Interviewer: Our target is a large ribosomal subunit protein uL6 alpha-beta domain-containing protein, and the binder is a 94-residue minibinder.

Target sequence: MKLLLASRTLPVPSGISIEVKGRAVRVKGPRGTLTRDFKHLAVDMFLTEEDGQKVLKVDCHFGKKKRLASIRTVCSHVKNMFTGVTKGFEYKMRLVYAHFPININIENQGKKVEIRNFLGEKRVRVVNMLDGVKIARSDGVKDELVLQGNDLENVSRSAALINQSCHVRVLDIRKFLDGIYVSEKGLLVKD

Starting design: GHRFASPEEFYQRQEQGFRDVKRLYRRWEATDDRRERRRLLRQMYRIFSAMLEEAERFEAQYGDELSHEERIGATILPQVARRYMDQIEDLLAQ

Modelled complex:
């Protein structure tokens, strides 16, 4: 009996090595290797060839709307892994302040950022970059930070942690704009 | 949907939204009445929600046409609006 099957394919670019074991994926390219485990999703994953093109196939049986979304999610994540190991990701963040210049110290070879003088406070805010992410000051642009890495989720989350470190927990509209915000999302290697 | 006549129109609308929220915030600070405080929070939320939607339309309309400085403000303002909306949501959940 043929059951309801939903399927999506993702072409594997040349120059990328991909391995699939169960629902664990390892992607290797010029910039390095990324590994991700999708075992919490009810999908089947395997490599195959379609019309001479190597592809990752992601299947879901008895597909409901939520399970179909899982297929798209897996394909999107793996595509980001391809981009990460070939071009990398770069987020830019902007320091915004009215009266108290935000003081940034970058430590541990770009793995740790210390944030001082936010709204004139003595508190030191410490944020550690997630695995594979490095932070640096922007060259030639004042009040700008640059986060780089191969893993989009880690770059994005590291930026979110910096932004959240400057959240005002109590609703106070008088502190309107002050903070550290993502100002640009892009690729590390520019075309 | 609404099309902005200029980037200046967008920023003038955002500034007006913030002024309206500040007025509501002052009233919110001044009252101890739980029902009135919740009503004011919902009004502030609606203004921020409208400002967020407006920023999304602005980005869609102007995209790559913005100067660097214009792009920075248009990128940051939605993040600020979302932050305040999240804080208001938390207060209303209490």
């Amino acid at each position: 009996m043929k059951l309801l099957l939903a399927s999506r394919t993702l072409p594997v670019p040349s120059g990328i090595s991909i391995e699939v074991k169960g629902r664990a994926v390892r992607v290797k390219g010029p910039r390095g290797t990324l590994t991700r485990d999708f075992k919490h999703l009810a999908v089947d994953m395997f490599l195959t060839e379609e019309d001479g093109q190597k592809v990752l196939k992601v299947d879901c049986h008895f597909g409901k709307k939520k399970r179909l979304a899982s297929i798209r999610t897996v394909c999107s994540h793996v595509k980001n892994m391809f981009t990460g190991v070939t071009k990398g990701f770069e987020y830019k963040m902007r320091l915004v302040y009215a009266h108290f210049p935000i003081n940034i110290n970058i430590e541990n070879q770009g793995k740790k950022v210390e944030i001082r003088n936010f709204l004139g406070e003595k508190r030191v805010r410490v944020v550690n970059m997630l695995d594979g992410v490095k932070i640096a000051r922007s060259d030639g642009v004042k009040d700008e930070l640059v986060l780089q890495g191969n893993d989009l989720e880690n770059v994005s989350r590291s930026a979110a942690l910096i932004n959240q470190s400057c959240h005002v927990r109590v609703l106070d509209i008088r502190k309107f704009l002050d903070g550290i915000y993502v100002s640009e999302k892009g690729l590390l290697v520019k075309d | 949907g609404h099309r902005f006549a200029s980037p200046e129109e967008f920023y003038q609308r955002q500034e007006q939204g913030f002024r309206d929220v500040k007025r509501l915030y002052r009233r919110w600070e001044a009252t101890d009445d739980r029902r009135e405080r919740r009503r004011l929070l919902r009004q502030m939320y609606r203004i921020f929600s409208a400002m967020l939607e407006e920023a999304e339309r602005f980005e869609a309309q102007y995209g790559d046409e913005l100067s660097h400085e214009e792009r920075i403000g248009a990128t940051i303002l939605p993040q600020v609006a979302r932050r305040y909306m999240d804080q208001i949501e938390d207060l209303l959940a209490q």

How does the binder sit?

Designer: Binder residues F18, V21, Y25, W28, F48, Y84 and L91 cover a hydrophobic patch formed by target L171, I173 and F176. Along binder helix 3, T75, I76 and Q79 meet the target strand at Y181 to S183. These structures and all binding changes are computational predictions, not observations.

Interviewer: Each round builds on the best design so far, the baseline. Does Y25F/I76F/Y84F/L91A enhance affinity?

Designer: No, predicted affinity is diminished, and no reliable pose emerges. Binder Y25 hydrogen-bonded to the target backbone at L171, and Y84 at D172 and F176. Losing their hydroxyls may matter, though no replacement is isolated.

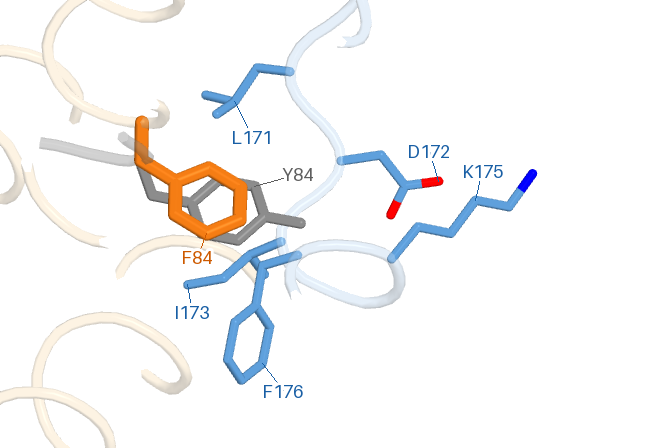
Y84F beside target L171, D172, I173 and F176, with the old side chain gray, the new one orange and target residues blue. Throughout, dashed lines are the polar contacts of just the one model drawn; the text goes by what most predictions agree on, which may be fewer bonds.

Interviewer: Is T75R/Q79R/R83D/L91Y beneficial, detrimental or neutral?

Designer: Strongly detrimental in the prediction, with the binder's placement uncertain. Binder Q79 and R83 both touched target Y181 and hydrogen-bonded to nearby backbone. Adding charge at one and reversing it at the other could upset that arrangement.

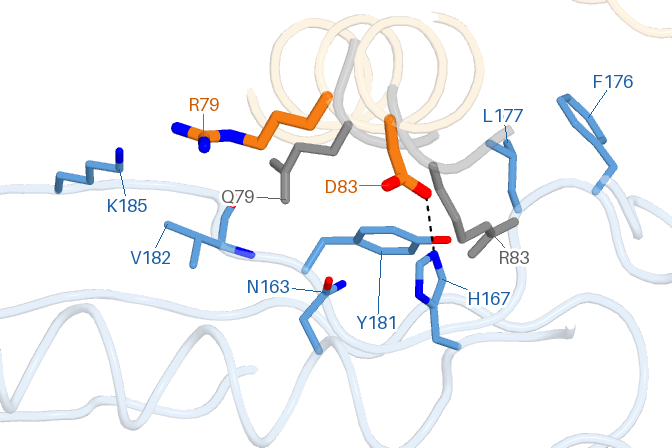
R83D and Q79R with target H167, F176, Y181 and V182.

Interviewer: Does L41N/I72S/L77Y/Q87R cost us any binding?

Designer: Yes, predicted binding drops, and the pose is unresolved. The first three positions only grazed the target, whereas binder Q87 bonded to the backbone of target V168. Arginine may suit that loop less well.

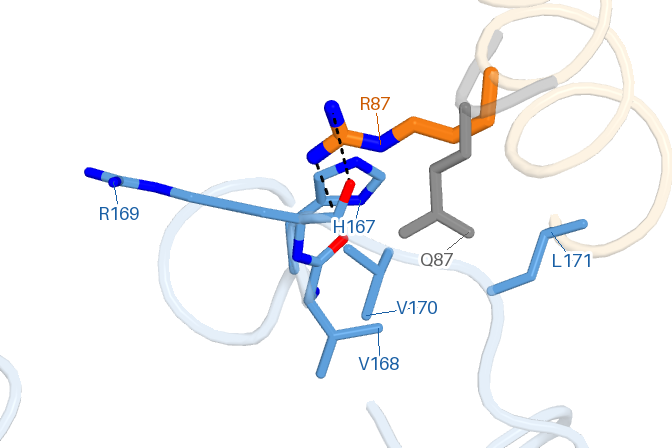
Q87R beside the target loop from H167 to L171.

Interviewer: Is Y25D/T75N going to bind worse?

Designer: Yes, it is expected to. Binder N75 gains a hydrogen bond to the backbone of target S183, but D25 keeps only target I173, losing L171 and D172. A short, charged side chain probably covers this patch poorly.

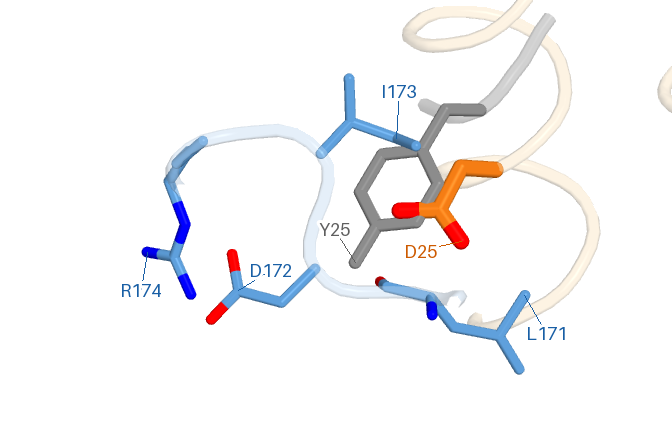
Y25D with target L171, D172, I173 and R174.

Interviewer: Does Q79M/V80Q/R83L/L91F show enhanced affinity over the baseline?

Designer: No, computed affinity is greatly diminished, without a trustworthy pose. Methionine and leucine cannot supply the side-chain hydrogen bonds of binder Q79 and R83, and Q80 brings polarity where valine touched target F176, L177 and Y181. Either could contribute.

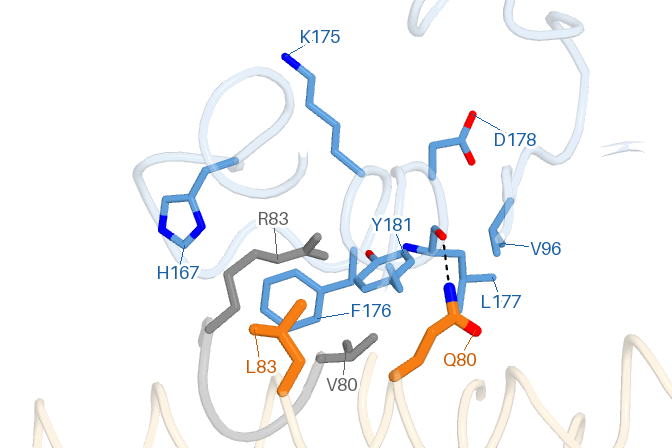
V80Q and R83L near target H167, F176, L177 and Y181.

Interviewer: Which label fits H68K/I72D: beneficial, detrimental or neutral?

Designer: Beneficial, by prediction, so it becomes the baseline. Both old residues only brushed the target. Now binder K68 forms salt bridges with target E144 and E184, and binder D72 with target R94. These pairings appear to outweigh the like charges nearby.

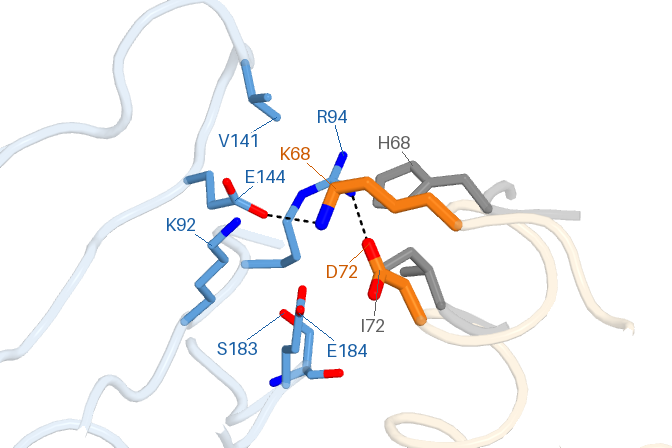
H68K and I72D among target K92, R94, E144 and E184.

Interviewer: Is there a binding cost to F18E/V21A/Y25F/V80K?

Designer: Yes, a large predicted one. Binder E18 and A21 scarcely reach target F176 and I173, respectively. F25 still packs but loses the hydrogen bond to target L171, and K80 gives up target Y181. The hold on the hydrophobic patch seems to loosen at several points.

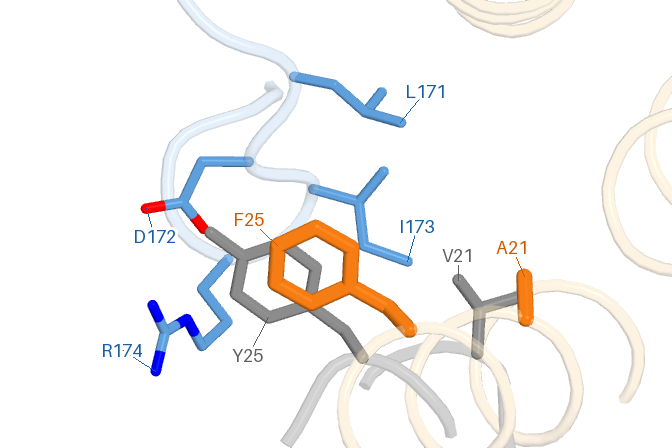
Y25F and V21A beside target L171 to R174.

Interviewer: Will T75I/Q79M/V80M/L91Y bind the target worse?

Designer: Yes, far worse as modelled, with no dependable pose. Binder T75, V80 and L91 rested against target S183, Y181 and L171, respectively. Larger residues might crowd those sites, while M79 cannot keep glutamine's bond to target V182.

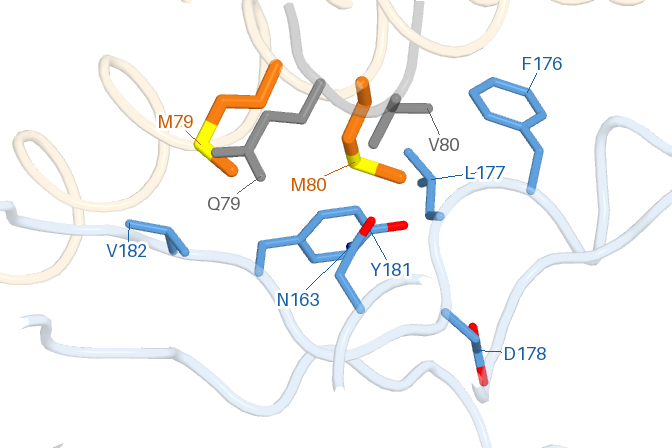
V80M and Q79M with target F176, L177, Y181 and V182.

Interviewer: Does F18E/D72I/V80A/R83H enhance affinity?

Designer: Yes, predicted affinity is enhanced, and this becomes the baseline, retaining K68. Binder H83 hydrogen-bonds to target H167, replacing arginine's bonds to F176 and Y181. A80 keeps target Y181, E18 still touches target F176, and binder M51 now joins it. Restoring I72 sacrifices its salt bridge to target R94. Smaller residues at 80 and 83 may seat the helix better, but the gain belongs to the whole set.

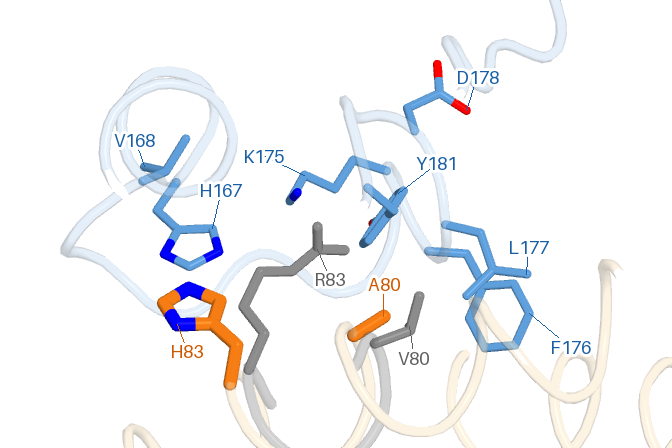
R83H and V80A near target H167, F176, L177 and Y181.

Interviewer: How would you label Y25D/T75H/H83K/Q87W?

Designer: Strongly detrimental, the prediction says. Binder W87 spreads along target V168 to L171, and K83 trades target H167 for D178 and Y181. D25, however, keeps only packing against target L171. The new contacts apparently cannot replace the old.

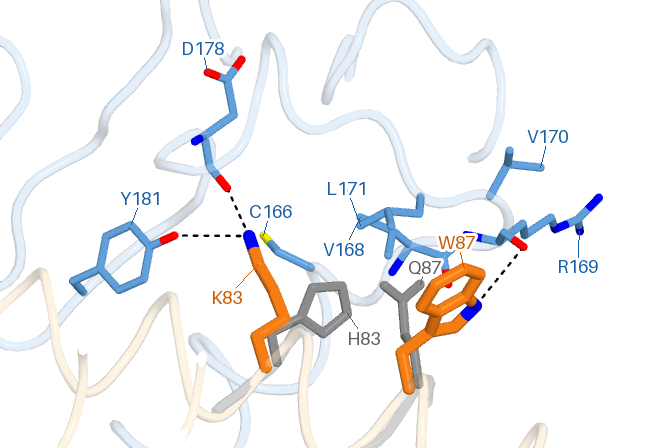
Q87W and H83K with target V168 to L171, D178 and Y181, the old binder overlaid on the new pose.

Interviewer: Does Y25F/E29K/I76Q/Q79D cost us anything?

Designer: Yes, much predicted binding is lost, and the binder sits differently. Its F25 and K29 now meet target Y181, which I76 and Q79 used to cover, while Q76 and D79 merely skim target H99. Weakening both the loop and strand contacts may allow the shift.

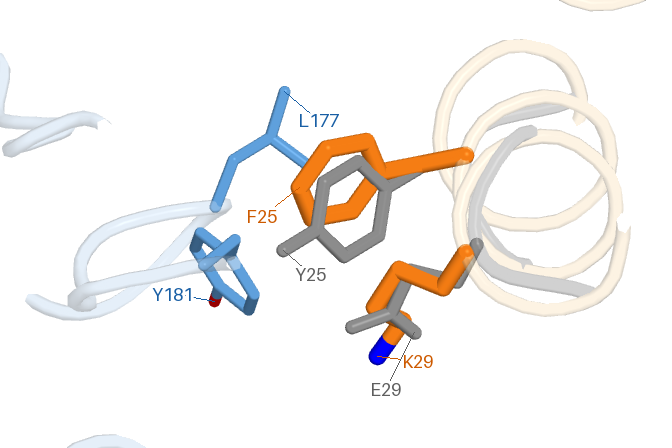
Y25F and E29K with target L177 and Y181, the old binder overlaid on the new pose.

Interviewer: Is Y84W/Q87Y going to bind worse?

Designer: Yes, far worse by prediction. Yet binder W84 keeps tyrosine's contacts and adds others, and Y87 still hydrogen-bonds to the target loop. Binder I88 loses target L171, but the contacts don't explain so large a drop.

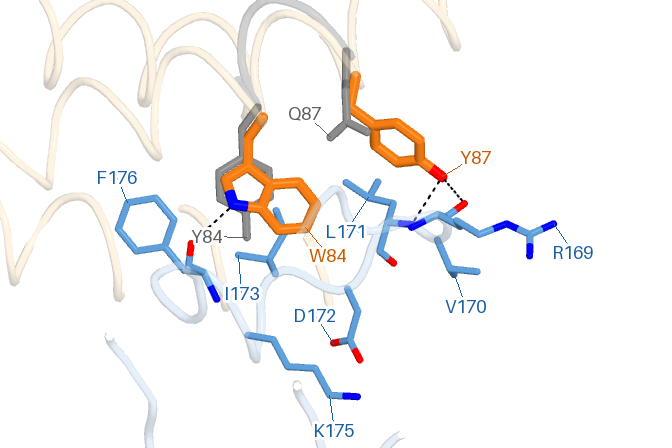
Y84W and Q87Y beside target R169, L171, I173 and F176.

Interviewer: Does T75N/L77V improve on the baseline's affinity?

Designer: No, modelled affinity falls sharply. Binder N75 swaps packing against target S183 for a backbone hydrogen bond, and V77 loses leucine's faint contact with target F176 and L177. Such small changes leave the size of the loss unexplained.

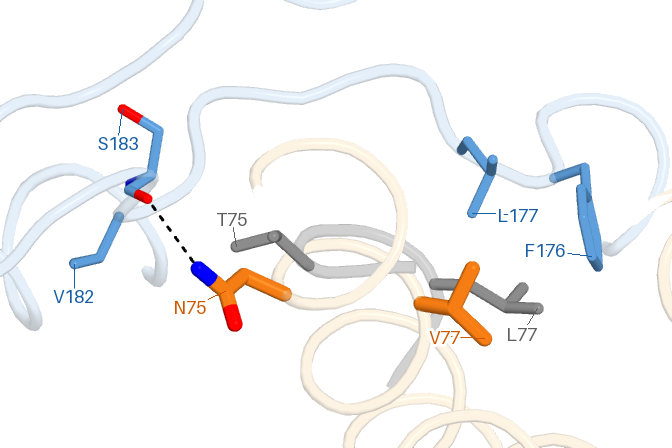
T75N and L77V with target F176, L177, V182 and S183.

Interviewer: Beneficial, detrimental or neutral for Y25L/I76L/A80V/Y84R?

Designer: Heavily detrimental to predicted binding, and no clear pose forms. Both binder tyrosines lay across target L171 and I173 while bonding to the backbone, so removing them together is a plausible cause.

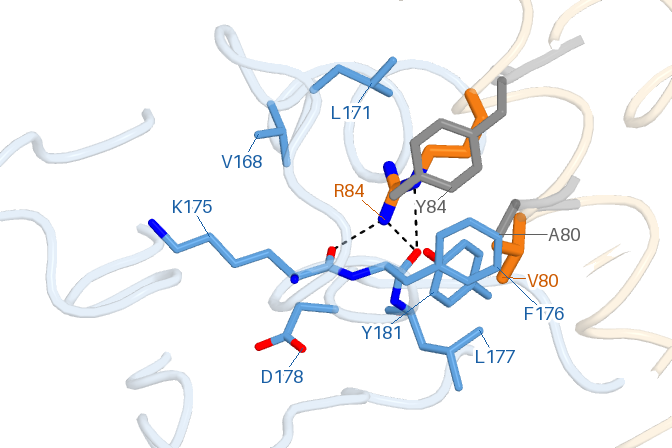
Y84R and A80V near target L171, F176, L177 and Y181.

Interviewer: Do we give up any binding with Y25W/L41A?

Designer: Yes, computed binding weakens. Binder W25 preserves tyrosine's contacts, including the hydrogen bond to target L171, and A41 loses only a glancing touch there. The contacts offer no clear reason.

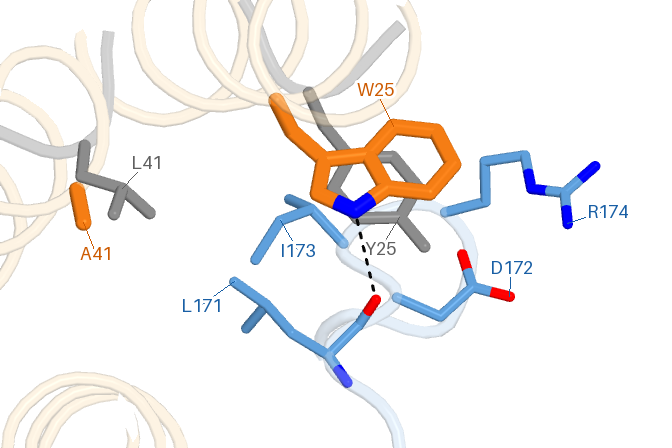
Y25W and L41A beside target L171 to R174.

Interviewer: Will E18L/E69Q/A80L/I88D bind worse?

Designer: Yes, it is expected to be far worse, with its position uncertain. Q69 removes the charge that paired with target R94, D88 puts charge where isoleucine touched target L171, and L80 adds bulk where alanine met target Y181. Any of these might hurt.

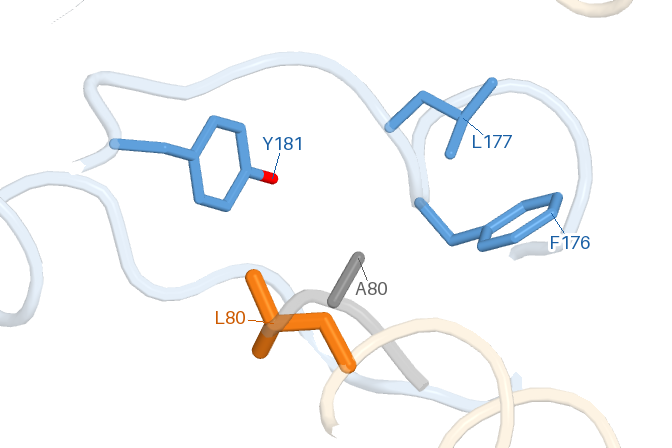
A80L with target F176, L177 and Y181.

Interviewer: Does E18F/V21I show enhanced affinity?

Designer: No, predicted affinity is diminished. Binder F18 touches target F176 as glutamate did, and I21 keeps target I173, but binder I21 and M51 both lose F176. The extra bulk may disturb neighbouring packing.

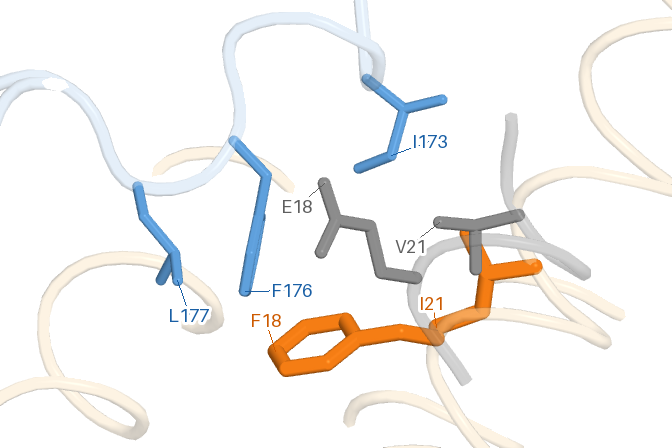
E18F and V21I near target I173, F176 and L177.

Interviewer: What label does F48Y/Y84R get?

Designer: Strongly detrimental, as modelled. Binder Y48 shifts from target I173 to F176. R84 bonds to the backbone of target D172 and K175 but no longer covers L171 or I173. Hydrogen bonds seem a poor substitute for the ring's packing.

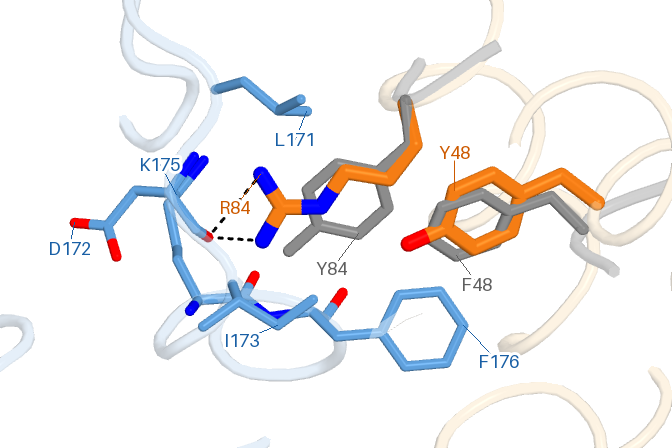
Y84R and F48Y with target L171, D172, I173, K175 and F176.

Interviewer: Which design comes out best overall?

Designer: The one carrying F18E/H68K/V80A/R83H, with position 72 back to isoleucine. It is predicted to bind far better than the start, with a confidently modelled interface.

Final design: GHRFASPEEFYQRQEQGERDVKRLYRRWEATDDRRERRRLLRQMYRIFSAMLEEAERFEAQYGDELSKEERIGATILPQAARHYMDQIEDLLAQ

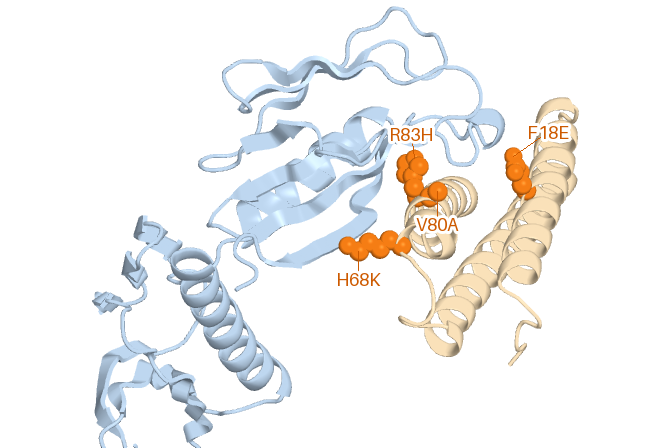
The final complex, with the target pale blue, the binder pale orange and side chains that differ from the start as orange spheres.

Interviewer: So what does this target want from a binder?

Designer: The predictions favor tyrosines at binder 25 and 84, which together cover target L171, I173 and F176 while hydrogen-bonding to backbone. Hydrophobic V21, W28, F48, M51, I88 and L91 surround them. Glutamines at binder 79 and 87 bond to the target's strand and loop, and T75 and I76 rest on that strand.

They also favor a small alanine at binder 80 against target Y181, histidine at 83 facing target H167, and complementary charges, with binder K68 meeting target E184 and binder E69 meeting target R94. These preferences are inferred from grouped replacements, so none is established alone.

They argue against replacing either tyrosine, enlarging position 80 or discarding the glutamines. Extra contacts are no assurance either, since larger aromatics at binder 84 and 87 touch more target residues yet are predicted to bind far worse.